Engineer: This site mixes oily side chains, which gain from being buried, with charged and polar groups that need water or a partner. How does a binder cover one kind without stranding the other? The target is a MADS-box domain-containing protein from Brassica, and the binder is a helical minibinder of 75 residues.

Target sequence: MVKGKIEIKRIENLTSRQVTFSKRRKGLFKKAHELSVLCDAQVAAIVFSQKGRLYDFASSEKMVKGKIEIKRIENLTSRQVTFSKRRKGLFKKAHELSVLCDAQVAAIVFSQKGRLYDFASSDMQKMMERCEIHRNEYFGAENLRKQQYVQELKNEMVIMADKIELLRRHSR

Starting binder: SETERLKAMLEEVRAEQEQLRRNGELPPSLNRLYNALIIVAVAMIKIARKAENGGDAEPSEEEIAEDMSILRSLP

Analyst: The structures and the effects of each swap all come from computation, not from experimental measurement.

Engineer: Take Ala43Val, in the binder's second helix. The alanine rests against target Ile108, Phe110 and Leu116. What happens?

Analyst: The calculation is indifferent, so the starting design stays. Valine only grazes the target around Ile108 and Asp118, the pose shifts, and binder Ile39 and Val42 lose target Phe110. The extra bulk seems to rearrange the fit without improving it.

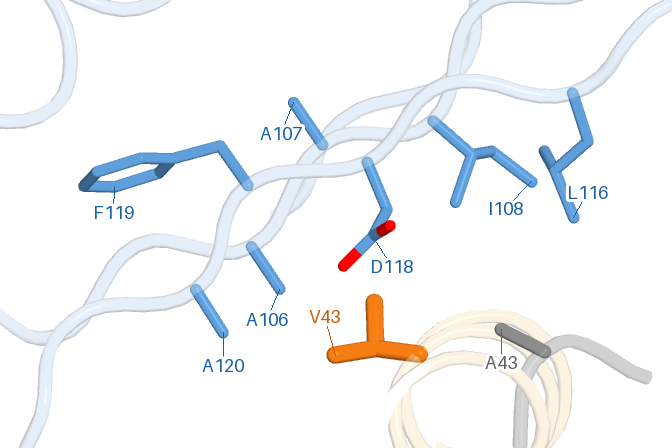
Ala43Val near target Ile108, Leu116 and Asp118, with the old side chain gray, the new one orange and target residues blue. These views use one predicted model apiece and draw its polar contacts as dashes; the text counts only contacts that most of the models share.

Engineer: What about Leu37Met, in the same helix? The leucine only brushes target Met128 and Met157.

Analyst: It is strongly favored by the calculation and becomes the best design so far. Methionine lies against target Met128, Cys131, Glu132 and Arg135, while binder Arg32 gains a hydrogen bond to the backbone of target Asp56. A flexible, unbranched chain probably reaches along this target helix where forked leucine cannot.

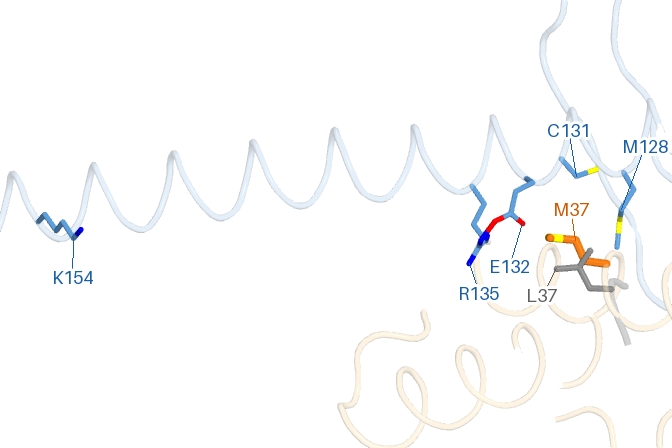
Leu37Met beside target Met128, Cys131, Glu132 and Arg135.

Engineer: On that background, a variant combines Glu16Leu and Met44Asn. Binder Glu16, in the first helix, forms a salt bridge with target Arg135. Binder Met44, in the second, now touches target Met124, Gln125 and Met128.

Analyst: The pair is computed to be highly unfavorable and is dropped. No reliable pose emerges, so there are no new contacts to describe. Losing a charge pair and a nonpolar contact could both hurt, but their shares cannot be separated.

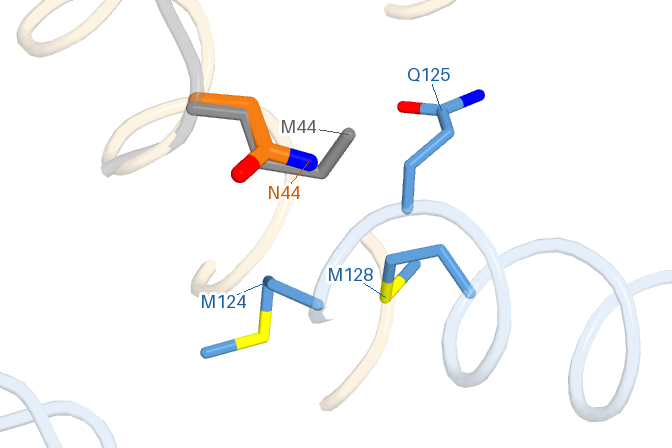
Met44Asn with target Met124, Gln125 and Met128.

Engineer: How about Lys50Gln in the second helix with Ser73Asn in the third? Neither original residue keeps in touch with the target.

Analyst: That variant is disfavored by the calculation. The new residues make no lasting contact either, yet the pose moves, and binder Met9 and Tyr34 lose target Met128 and Arg135, respectively. Local contacts do not explain the movement.

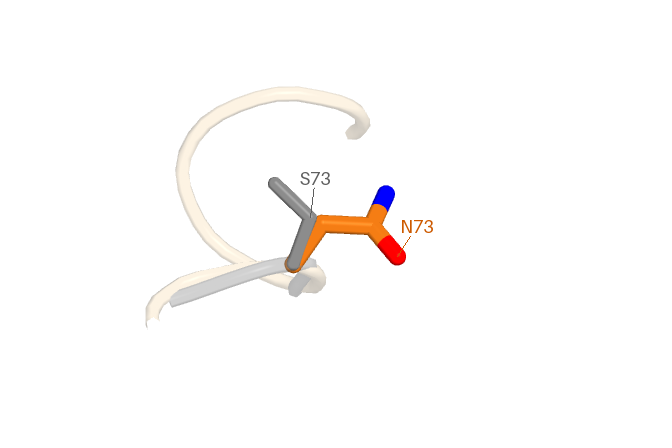
Ser73Asn, with the old binder laid onto the new pose and no target residue close enough to draw.

Engineer: And Leu30Val? This second-helix leucine leans on target Tyr138 and Phe139.

Analyst: The swap is computed to be favorable and joins Met37 in the best design so far. Valine keeps only Tyr138, and binder Leu33 loses target Arg135. However, binder Met9, Val13 and Gln19 gain contacts with target Glu132, Arg135 and Phe139, respectively. The smaller side chain may let the binder's first helix settle closer.

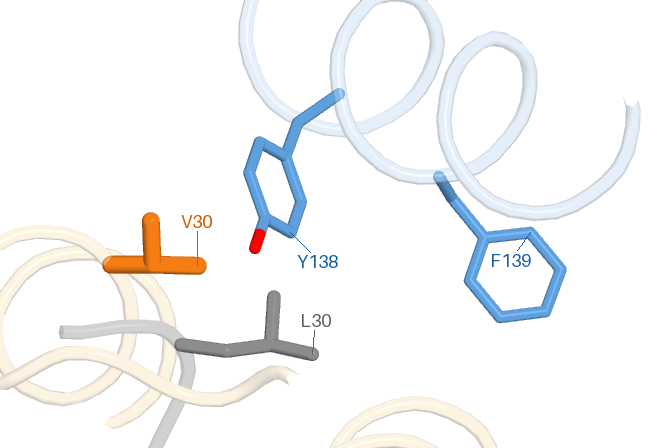
Leu30Val next to target Tyr138 and Phe139.

Engineer: Consider Val30Ser with Arg32Asp. The valine touches target Tyr138. The nearby arginine lies against target Phe57 and holds target Asp56 through a salt bridge and a hydrogen bond to its backbone.

Analyst: Together they are strongly disfavored by the calculation. Serine scarcely reaches Tyr138, aspartate only skims target Asp56 and Ala58, and several first-helix contacts disappear. Replacing a positive charge with a negative one beside Asp56 is a plausible cause, though the serine may contribute too.

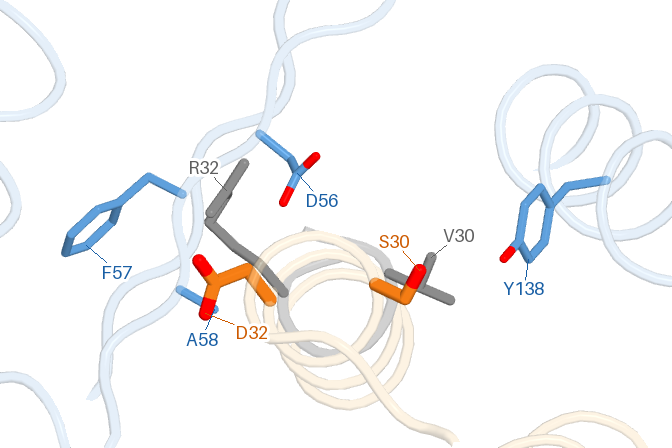
Arg32Asp and Val30Ser with target Asp56, Phe57, Ala58 and Tyr138.

Engineer: What does Lys46Met do? The lysine, farther along the second helix, lies across target Phe110 and Leu116.

Analyst: It is computed to be unfavorable, so lysine stays. Methionine touches the same residues, which leaves the result unexplained by contacts. Lysine can offer its carbon chain to an oily surface while keeping its charged tip in water, and that may suit this position.

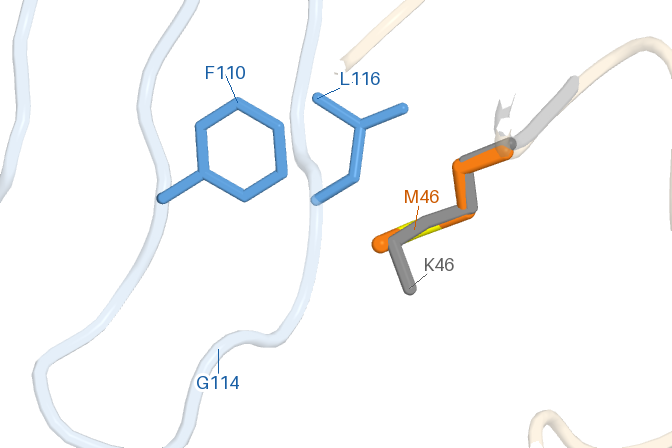
Lys46Met near target Phe110, Gly114 and Leu116.

Engineer: Then Asn35Asp, also in the second helix, where the asparagine makes glancing contact with target Ala58?

Analyst: The calculation disfavors it, even though aspartate gains a hydrogen bond to target Ser60. With target Asp56 and Glu61 in the vicinity, the added negative charge may cost more than that bond returns.

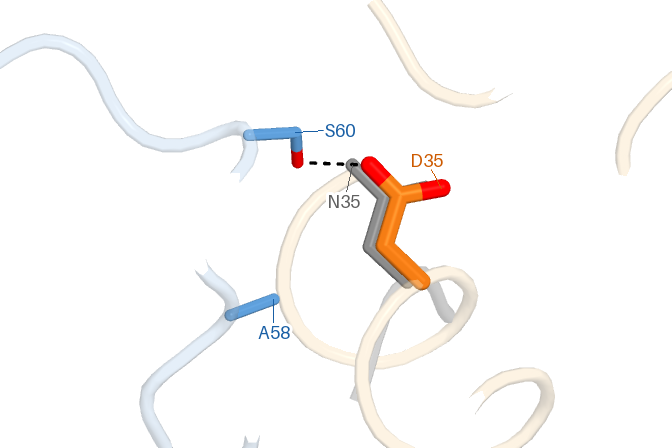
Asn35Asp beside target Ala58 and Ser60.

Engineer: Another variant pairs Val40Met with Ala41Leu, midway along that helix. The valine touches target Met124 and Met128, and the alanine just reaches Met128.

Analyst: This pair is favored by the calculation, and both swaps enter the best design so far. Methionine keeps the valine's partners, while leucine makes fuller contact with Met128. Binder Arg32 and Leu33 add contacts with target Glu61 and His134, respectively, and binder Asn35 now hydrogen-bonds to target Ser60. Larger nonpolar side chains probably fill this methionine-rich patch better, but neither swap can take the credit alone.

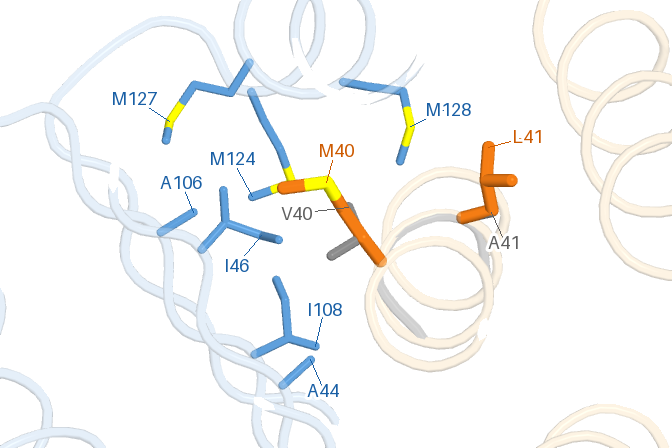
Val40Met and Ala41Leu among target residues including Ile108, Met124, Met127 and Met128.

Engineer: What of Asn23His with Ile47Ala? The first-helix asparagine grazes target Lys146, and the second-helix isoleucine sits against target Leu116.

Analyst: The variant is computed to be about neutral and is not carried forward. Histidine still only grazes Lys146, and alanine has no consistent partner. Binder Met40 gains target Ile46 while a few other contacts lapse. The isoleucine may be dispensable, unless the two swaps offset each other.

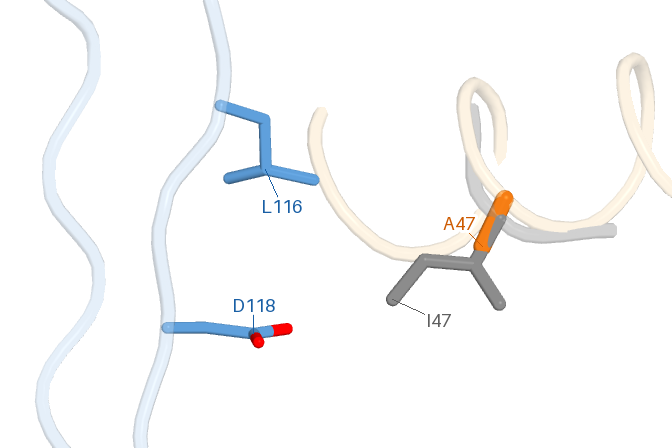
Ile47Ala with target Leu116 and Asp118.

Engineer: How does Leu33Asn fare? In the second helix, this leucine's backbone hydrogen-bonds to target Asp56, and the residue nestles against both Asp56 and target His134.

Analyst: It is heavily disfavored by the calculation. Asparagine hydrogen-bonds to Asp56 but gives up the close packing, and binder Asn35 and Pro75 lose their hydrogen bonds to target Ser60. A polar amide seems a poor substitute for a nonpolar side chain wedged between the target's strand and helix.

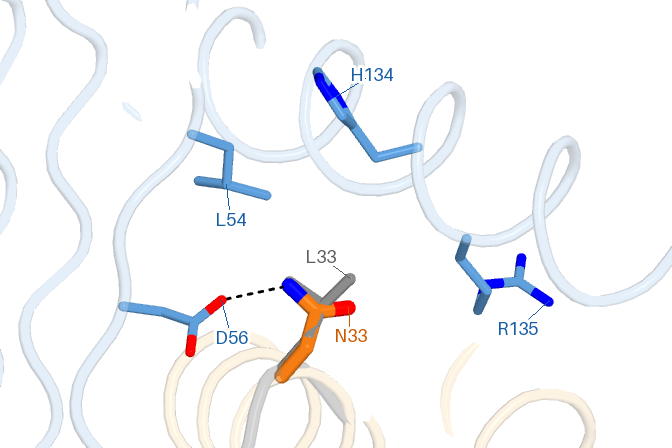
Leu33Asn amid target Leu54, Asp56, His134 and Arg135.

Engineer: And Leu33Gly, replacing that same leucine against target Asp56 and His134?

Analyst: Glycine is computed to be unfavorable, though less so than asparagine. It hardly touches Asp56, and binder Arg32 loses its salt bridge and hydrogen bond there. Both replacements remove leucine's packing, and asparagine may pay an additional price for partly burying a polar group.

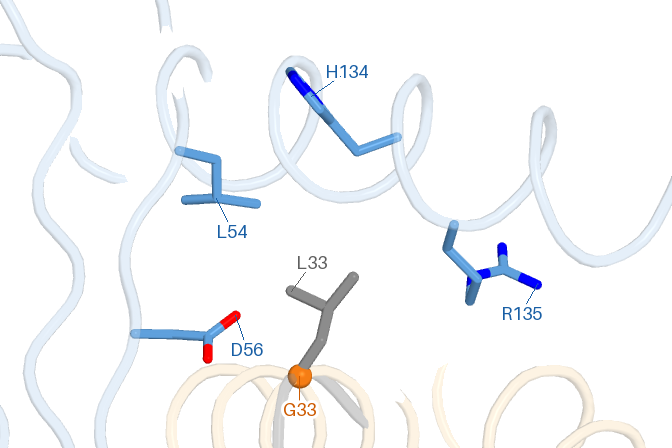
Leu33Gly amid target Leu54, Asp56, His134 and Arg135.

Engineer: Back at binder position 35, the asparagine now has its hydrogen bond to target Ser60. What happens with Asn35Glu?

Analyst: The calculation disfavors it by a wide margin. Glutamate also hydrogen-bonds to Ser60, so the contacts alone do not account for the drop. Since aspartate loses here too, the likely common cause is negative charge near an acidic stretch of the target.

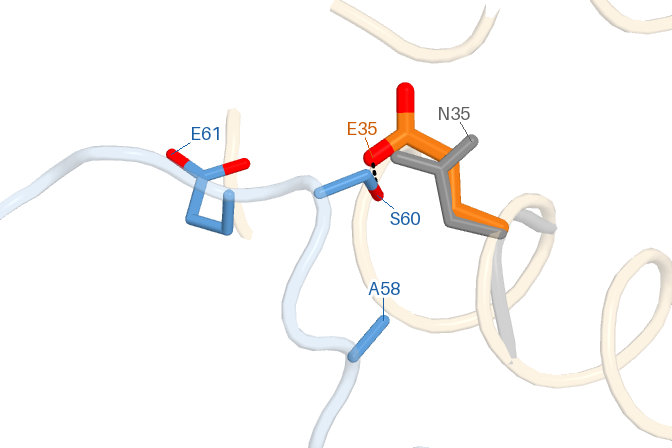
Asn35Glu near target Ala58, Ser60 and Glu61.

Engineer: What about Met44Val? The methionine spans target Met124, Gln125 and Met128.

Analyst: That swap is computed to be unfavorable. Valine retains only Gln125, and binder Met37 also loses target Met128. Valine is probably too short to reach the target's methionines. The earlier variant with asparagine here fits that reading, although it carries a second swap.

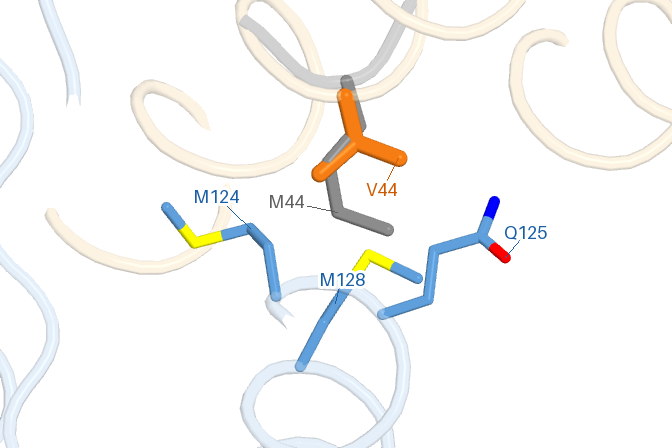
Met44Val beside target Met124, Gln125 and Met128.

Engineer: And Met37Val? This methionine runs along target Met128, Cys131, Glu132 and Arg135.

Analyst: Valine here is strongly disfavored by the calculation. It touches only Met128, and binder Arg32 loses contacts with target Asp56 and Phe57. With both leucine and valine trailing methionine, reach and flexibility appear to matter beyond simple oiliness.

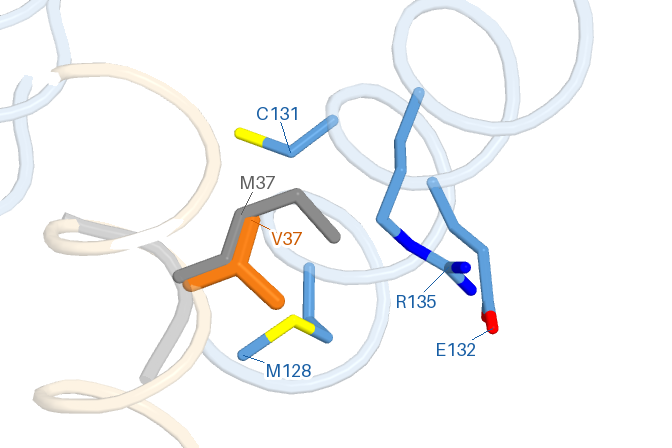
Met37Val with target Met128, Cys131, Glu132 and Arg135.

Engineer: How about Pro27Ser, in the loop between the binder's first two helices? The proline lightly touches target Tyr138.

Analyst: It is computed to be unfavorable, so proline remains. Serine makes no persistent target contact, although binder Met40 gains target Met127. Proline restricts backbone motion and may help hold the loop in shape, an effect that contacts would not show.

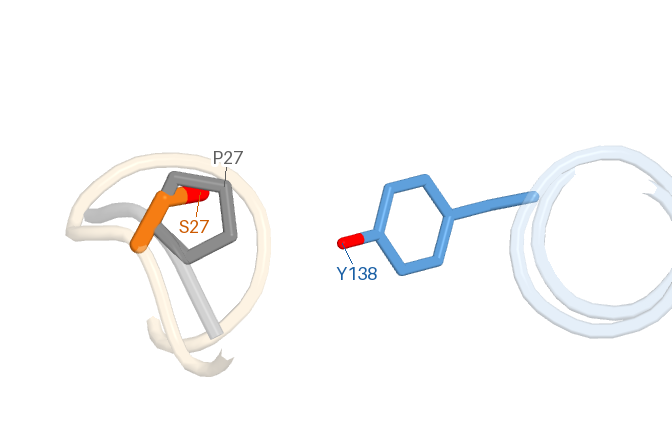
Pro27Ser near target Tyr138.

Engineer: Which design comes out best overall?

Analyst: The one carrying Leu30Val, Leu37Met, Val40Met and Ala41Leu. It is strongly favored by the calculation over the start, and its interface is predicted with confidence.

Its sequence: SETERLKAMLEEVRAEQEQLRRNGELPPSVNRLYNAMIIMLVAMIKIARKAENGGDAEPSEEEIAEDMSILRSLP

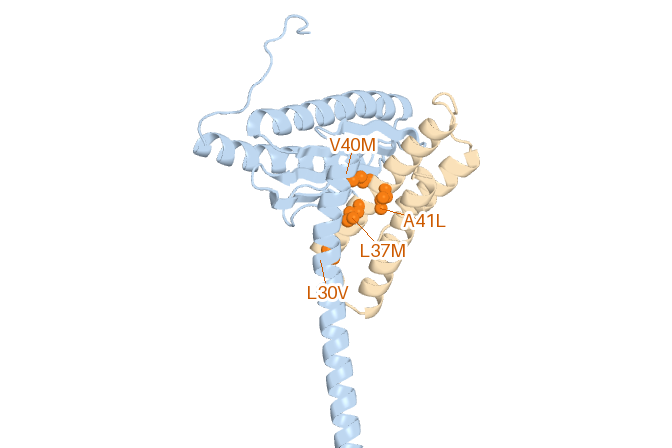
The whole final complex, with the target pale blue, the binder pale orange and side chains that differ from the start as orange spheres.

Engineer: So what does this target want from a binder?

Analyst: The predictions favor an interface carried by the binder's second helix, with nonpolar side chains sized to each spot. Long, flexible methionines at binder positions 37 and 44 suit the target helix around Met128, as does the binder pair Met40 and Leu41. Binder position 33 prefers leucine against target Asp56 and His134, while position 30 prefers the smaller valine beside target Tyr138. Binder Ile39, Val42 and Ala43 cover the strands around target Phe110, with no gain from valine at 43.

Around that core, the favored design gives polar groups partners: binder Arg32 with target Asp56, binder Glu16 with target Arg135, and neutral binder Asn35 with target Ser60. No variant isolates either salt bridge, so their importance is inferred. The predictions also favor keeping binder Pro27 and Lys46, and avoiding acidic residues at binder position 35, asparagine or glycine at 33, and short, branched side chains at 37 and 44.